# A nanobody against a bacterial single-stranded DNA-binding protein

A surface crowded with charges is awkward to bind, because each charged group that is buried must find a partner to replace the water it loses. This site, on a single-stranded DNA-binding protein from an Actinomycetota bacterium, posed that problem: acidic and basic side chains surrounded a few hydrophobic ones. All structures here were modeled, and every effect on binding is a prediction drawn from them.

Target sequence: MANKGNQYKNRVELAGRVSGEPSEKTLPSGDVVAEFRLVIDRDDREGVDTLDVAVWKAQLRKRALSLEAEEWIGIKGVLRRRFWKGSTGIASRWQVEAREIERI

Starting nanobody: QVQLVESGGGLVQAGGSLRLSCTASGRTFDIKAMAWFRQAPGKEREFLATVRVSDGRTYYMDSVKGRFTISRDKGKNTVYLQMDSLKPEDTAVYYCTARTEERPGVKYWGQGTQVTVSS

Here is the predicted structure of the unmutated complex.
């Protein structure tokens, strides 16, 4: 089904390996987020991309926390820039906000 | 420990269909999922679809969802990729993969089978 409601698009599809251990934290707002990194090989040069992934929905957080390092997963989501107040001013970073996570 | 052999590749006209198969041998009881990837010349290796052995649940990248179907034969350690409505952009070497419980994060790979879609 085609989405015709707007002209904006923000969609990320990734396949890669989990790096390190996923973790969960409760923010000052009371919101809970699970976070981990995804490693993606590069075909255009040596090395890899490492991408920060954030997971907000409770069911998906459970899946994220069950992941082990080096597991291959597929992710569908959106790219978000998160801002917060750091020790020296406003800080930010880009994260992939996952909407789907599947072991592949 | 696990060996994978793909078959079914070849030349097909755009709009056509092709069915790939992949048979696993070796320590196949440890296999938790089988998947298909592809790689076109000069491009990144691309995940397409996976099937979980325990319950047959499937997962697809949106680029192939609706055109490709992954399935497996419970009795034969064989996974299939039915490819319909093929486009020249689907031309690639197609690889079968498997992951096991024994070595999390390790993928076993087949040698690949060439699919060529002519316009």

Numbering runs sequentially along each chain, without an antibody scheme. Mutations were always in the binder, and each mutant was made from and compared with the best design so far, called the parent.

## CDR2 and its neighbors

The first mutant changed serine 54 to aspartate and aspartate 55 to threonine. Neither original residue touched the target steadily. Set against the parent, its predicted binding was far inferior. No reliable pose emerged, a result the contacts did not explain.

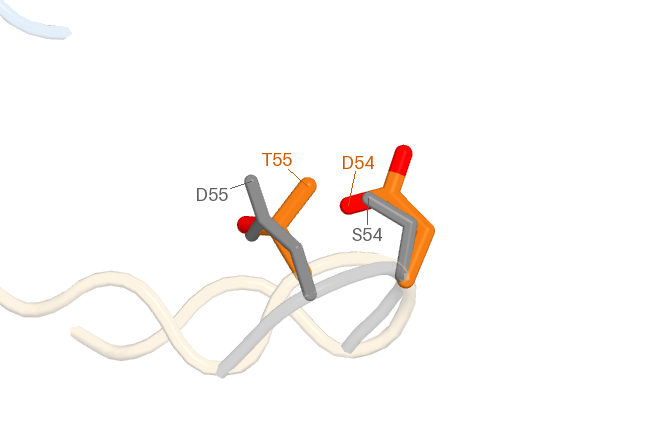
Serine 54 to aspartate and aspartate 55 to threonine on the parent's pose, with old side chains gray, new ones orange and no target residue (otherwise blue) near enough to draw. The close-ups each come from a single predicted structure, whose polar contacts are dashed; some don't hold up in repeat predictions, and the text doesn't count them.

Tyrosine 59, which lay against target Lys76, Glu102 and Ile104, was changed to tryptophan, and glycine 105, which grazed target Glu70 and Trp72, to alanine. The predicted verdict was improvement, and this mutant became the parent. In a shifted pose, Trp59 additionally reached target Gly74 and Ile75, while Ala105 only brushed Trp72. The larger ring plausibly covered more of the strand, although neither mutation was tested alone.

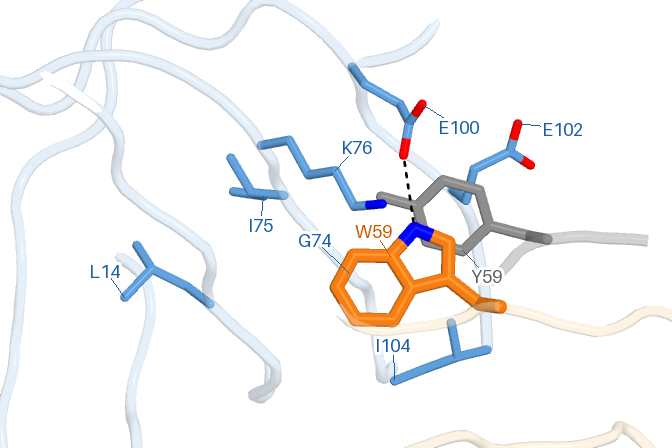
Tyrosine 59 to tryptophan, with target Gly74, Ile75, Lys76, Glu102 and Ile104.

Next came threonine 50 to serine and arginine 103 to leucine. Thr50 touched target Ile104; the arginine hydrogen-bonded to the backbone of target Ala69 and rested on Glu70. Modeled binding was diminished. The pose moved, with Ser50 still on Ile104 and Leu103 against target Glu68. Leucine cannot donate a side-chain hydrogen bond, which may have been the cost.

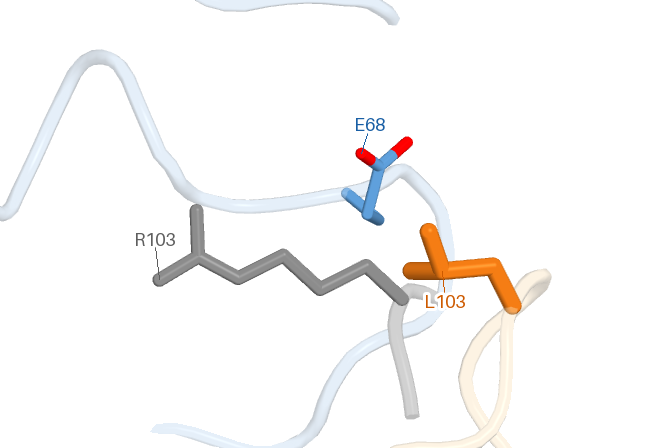
Arginine 103 to leucine beside target Glu68, with the parent overlaid on the new pose.

Arginine 57, salt-bridged to target Glu102, was changed to tyrosine, and tryptophan 59, spread over the neighboring strands, to glutamate. Compared with the parent, this binder showed a large loss of predicted affinity and had no dependable pose. Removing a positive charge and adding a negative one probably suited the nearby target glutamates poorly.

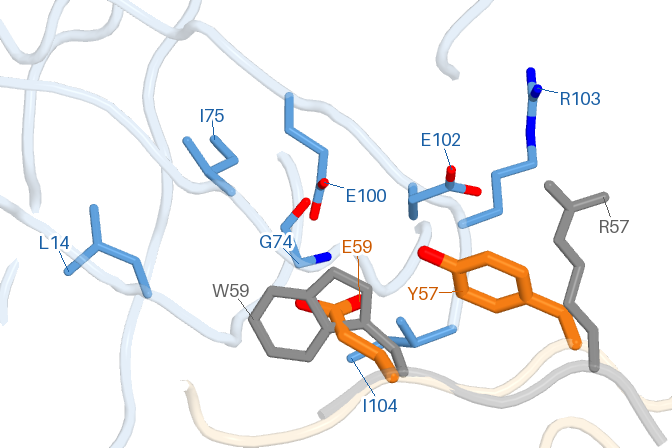
Arginine 57 to tyrosine and tryptophan 59 to glutamate on the parent's pose, near target Glu100, Glu102 and Ile104.

## CDR3 and the end of the target chain

Arginine 99 to tyrosine was paired with valine 106 to isoleucine. Arg99 touched target Trp72 and hydrogen-bonded to the Ile104 backbone; Val106 had no lasting contact. Computed binding proved superior, and both mutations passed into the new parent. The pose shifted, placing Tyr99 against target Arg103 and Ile104, and binder Phe37 against Trp72 and Ile104. Ile106 remained out of contact. A neutral ring probably suited this partly hydrophobic, partly positive spot better than arginine did.

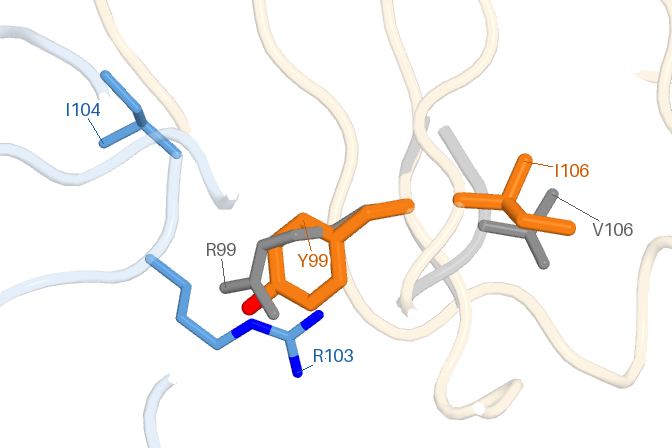
Arginine 99 to tyrosine and valine 106 to isoleucine near target Arg103 and Ile104, with the earlier binder overlaid on the new pose.

Trp59 now lay on target Gly74, Lys76 and Glu102 and hydrogen-bonded to Glu100. When tryptophan 59 to phenylalanine was introduced with tyrosine 99 to glutamate, which replaced the ring on target Ile104, the prediction was severe impairment. No pose was convincing. Phenylalanine lacks a hydrogen-bond donor and glutamate offers little hydrophobic surface, so either could have contributed.

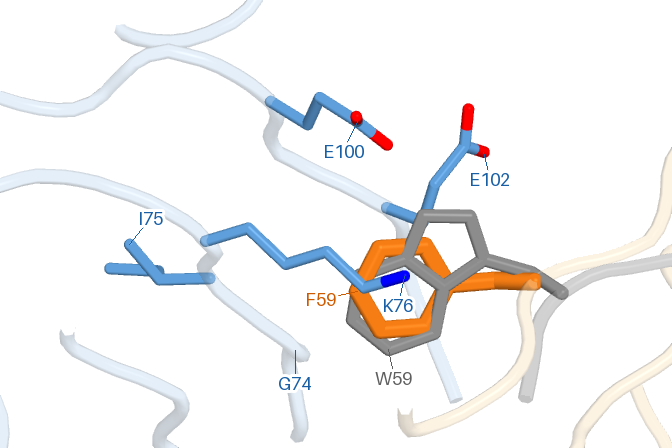
Tryptophan 59 to phenylalanine, with target Gly74, Lys76, Glu100 and Glu102.

Another mutant carried arginine 103 to lysine and lysine 107 to arginine. Binder Arg103 now formed a salt bridge with target Glu68, while Lys107 lay on target Trp72 and hydrogen-bonded to the Ile104 backbone. Predicted binding was sharply diminished. Arg107 kept both contacts, but Lys103 held none steadily, suggesting that position 103 needed arginine's reach and broad guanidinium group as well as its charge.

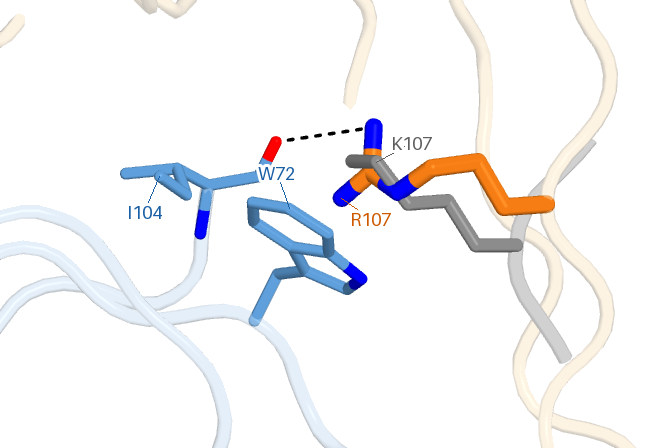
Lysine 107 to arginine, with target Trp72 and Ile104.

Threonine 100, which barely met target Arg103, was changed to serine, along with arginine 103 to serine, at the bridge to target Glu68. Relative to the parent, expected affinity fell steeply, and the model settled on no pose. Serine was presumably too short to replace the ion pair.

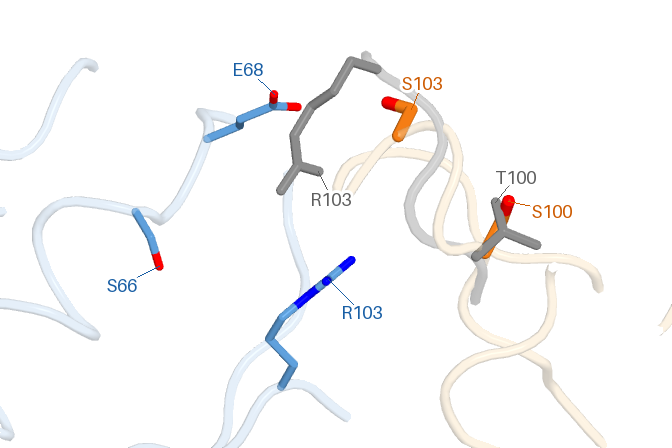
Threonine 100 to serine and arginine 103 to serine on the parent's pose, near target Ser66, Glu68 and Arg103.

The same two contacts were probed by threonine 100 to glutamine and arginine 103 to asparagine. Binding was predicted to be far inferior to the parent's, again without a trustworthy pose. Amides can hydrogen-bond, but they probably could not substitute for a charge facing target Glu68.

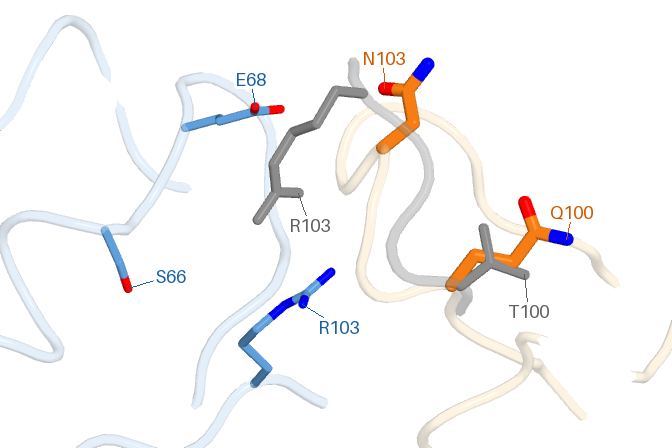
Threonine 100 to glutamine and arginine 103 to asparagine on the parent's pose, near target Ser66, Glu68 and Arg103.

Threonine 50, by now only skimming the target's last residues, was changed to isoleucine, and tyrosine 99, on target Arg103 and Ile104, to asparagine. The computed verdict was impairment. Ile50 packed against Ile104, but Asn99 scarcely reached it and binder Phe37 lost it. The added hydrophobic contact apparently did not repay the missing ring.

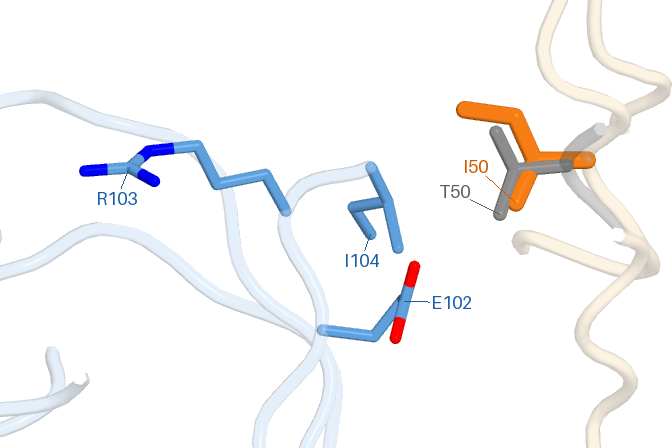
Threonine 50 to isoleucine, with target Glu102, Arg103 and Ile104.

## The charged rim and the strand face

Glutamate 101 to threonine was combined with alanine 105 to arginine. Glu101 formed a salt bridge with target Arg103; Ala105 touched target Glu71 and made a backbone hydrogen bond to Glu68. Modeled binding was roughly preserved, and the parent was retained. Thr101 lost contact, whereas Arg105 kept the backbone bond and paired with Glu71, though close to the like charge of target Arg103. One salt bridge may have offset the other.

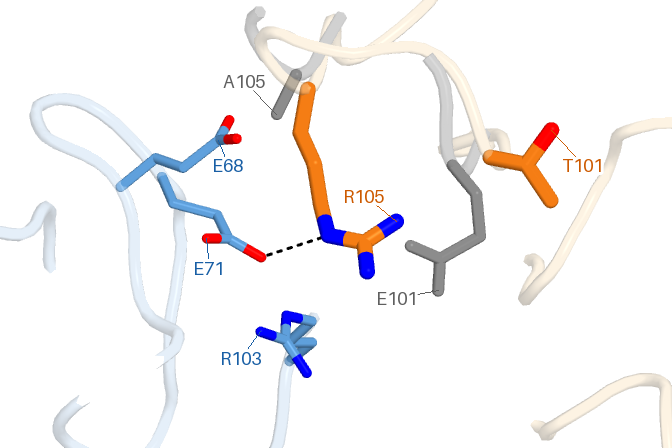
Glutamate 101 to threonine and alanine 105 to arginine, with target Glu68, Glu71 and Arg103.

Arginine 57 to isoleucine and arginine 103 to phenylalanine replaced the partners of target Glu102 and Glu68, respectively. This binder showed much lower predicted affinity than the parent and could not be placed with confidence. Hydrophobic side chains likely left both carboxylates uncompensated.

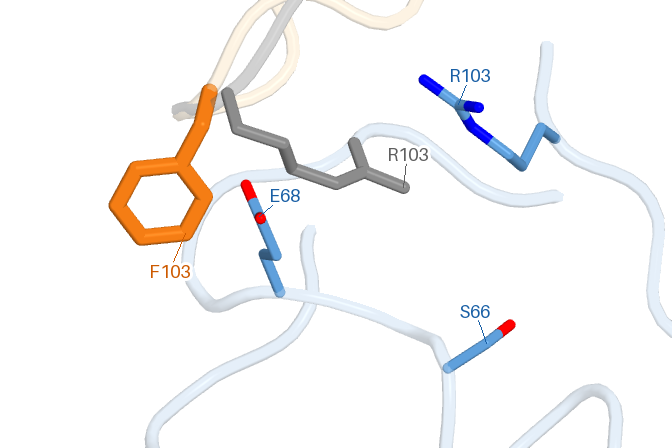
Arginine 103 to phenylalanine on the parent's pose, near target Ser66, Glu68 and Arg103.

Tryptophan 59, over target Gly74, was changed to glutamine, and alanine 105, against target Glu71, to tyrosine. Predicted binding was found to be far inferior, with no credible pose. Glutamine may have covered too little of the strand. Bulk alone was a doubtful explanation at 105, where arginine had fitted.

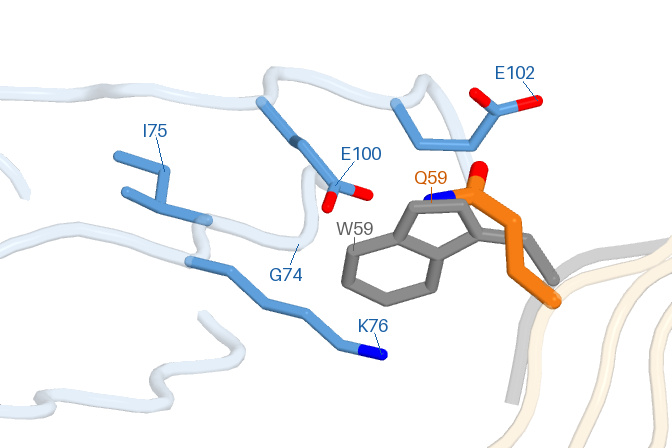
Tryptophan 59 to glutamine on the parent's pose, near target Gly74, Lys76, Glu100 and Glu102.

Binder Arg52 sat near the like charge of target Arg63, and Glu101 paired with target Arg103. With arginine 52 to alanine and glutamate 101 to arginine, the forecast was severe impairment. Neither new residue made steady contact, and binder Lys43 and Glu44 lost interactions with target Asp43. Since threonine had been tolerated at 101 alongside Arg105, repulsion from target Arg103 or the change at 52 seemed likelier causes than the lost bridge alone.

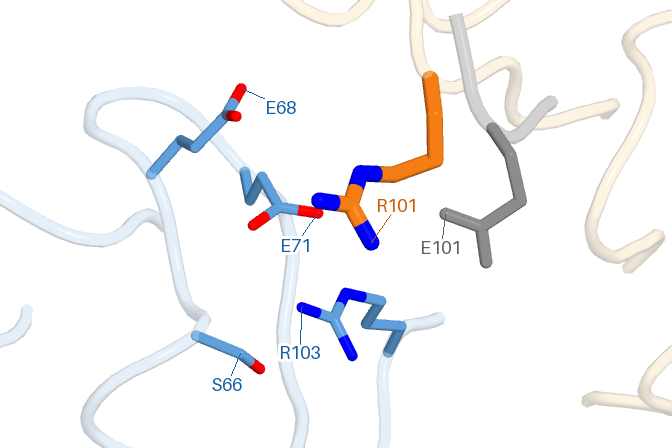
Glutamate 101 to arginine, with target Ser66, Glu68, Glu71 and Arg103.

Alanine 35, which grazed target Ile104, was changed to serine, and lysine 107, which engaged target Trp72 and the Ile104 backbone, to isoleucine. Computed binding was greatly diminished, and no clear pose remained. Isoleucine probably could not reproduce the hydrogen bond that both lysine and arginine had made.

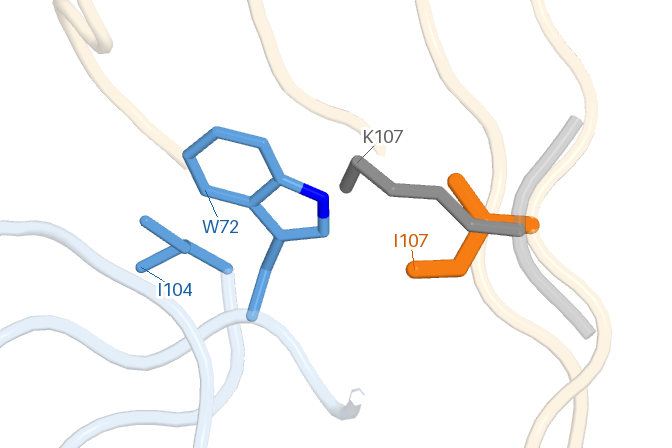
Lysine 107 to isoleucine on the parent's pose, with target Trp72 and Ile104.

Tryptophan 59 to tyrosine and tyrosine 99 to arginine restored the starting residues opposite target Gly74 and Ile104. Compared with the parent, the loss of predicted affinity was large. Tyr59 kept the packing but lacked the hydrogen bond to target Glu100, while Arg99 left Ile104 and faced the positive target Arg103. This supported the value of Trp59 and Tyr99 together, without separating them.

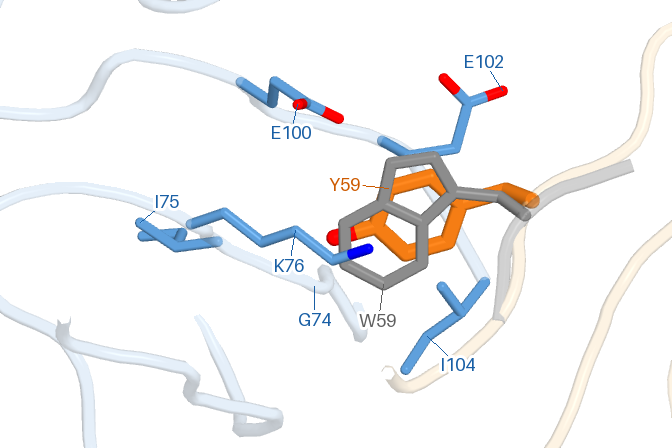
Tryptophan 59 to tyrosine, with target Gly74, Lys76, Glu100, Glu102 and Ile104.

Tryptophan 59 to tyrosine was also paired with arginine 57 to aspartate, altering the partners of target Glu100 and Glu102. Against the parent, modeled binding was far inferior, and no pose was reliable. Tyr59 had allowed a pose before, which pointed to repulsion between Asp57 and Glu102.

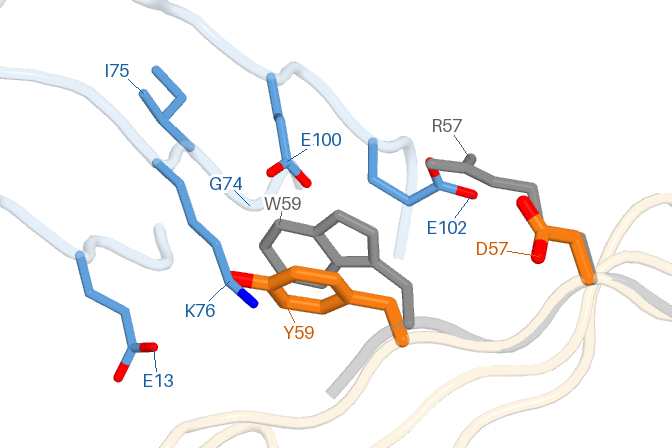
Arginine 57 to aspartate and tryptophan 59 to tyrosine on the parent's pose, near target Lys76, Glu100 and Glu102.

## The whole interface

The best design carried tyrosine 59 to tryptophan, arginine 99 to tyrosine, glycine 105 to alanine and valine 106 to isoleucine. Its predicted binding was far better than that of the starting nanobody, with moderate confidence in the modeled interface.

Final nanobody: QVQLVESGGGLVQAGGSLRLSCTASGRTFDIKAMAWFRQAPGKEREFLATVRVSDGRTWYMDSVKGRFTISRDKGKNTVYLQMDSLKPEDTAVYYCTAYTEERPAIKYWGQGTQVTVSS

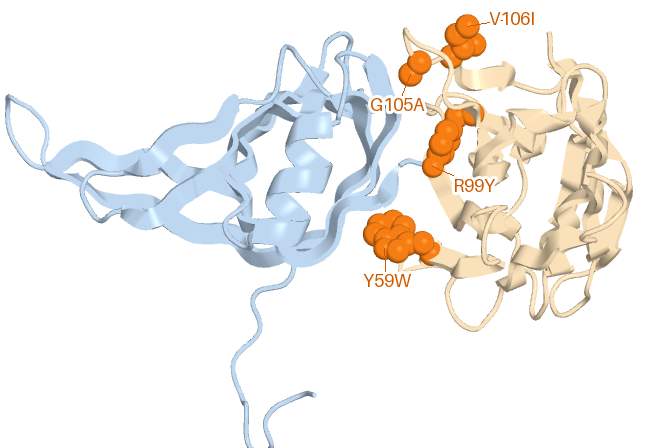
The final complex, with the target pale blue, the binder pale orange and the changed side chains as orange spheres.

The predictions favored aromatic cover for the target's uncharged patches: binder Trp59 over Gly74, with a hydrogen bond to Glu100, and Tyr99 against Arg103 and Ile104. In the unmutated framework, Phe37 and Phe47 covered target Trp72, Ala15 and Ile104, while Asp62 paired with target Arg11 and Lys76.

Around this core, they favored arginines at binder positions 57 and 103, facing target Glu102 and Glu68, and a long hydrogen-bond donor such as Lys107 reaching past target Trp72 to the Ile104 backbone. Because mutations came in pairs, each of these assignments is an inference. The changes to avoid were smaller side chains at 59 or 99, an acid at 57, a positive charge at 99 or 101 beside target Arg103, and replacement of the arginine at binder position 103, even by lysine.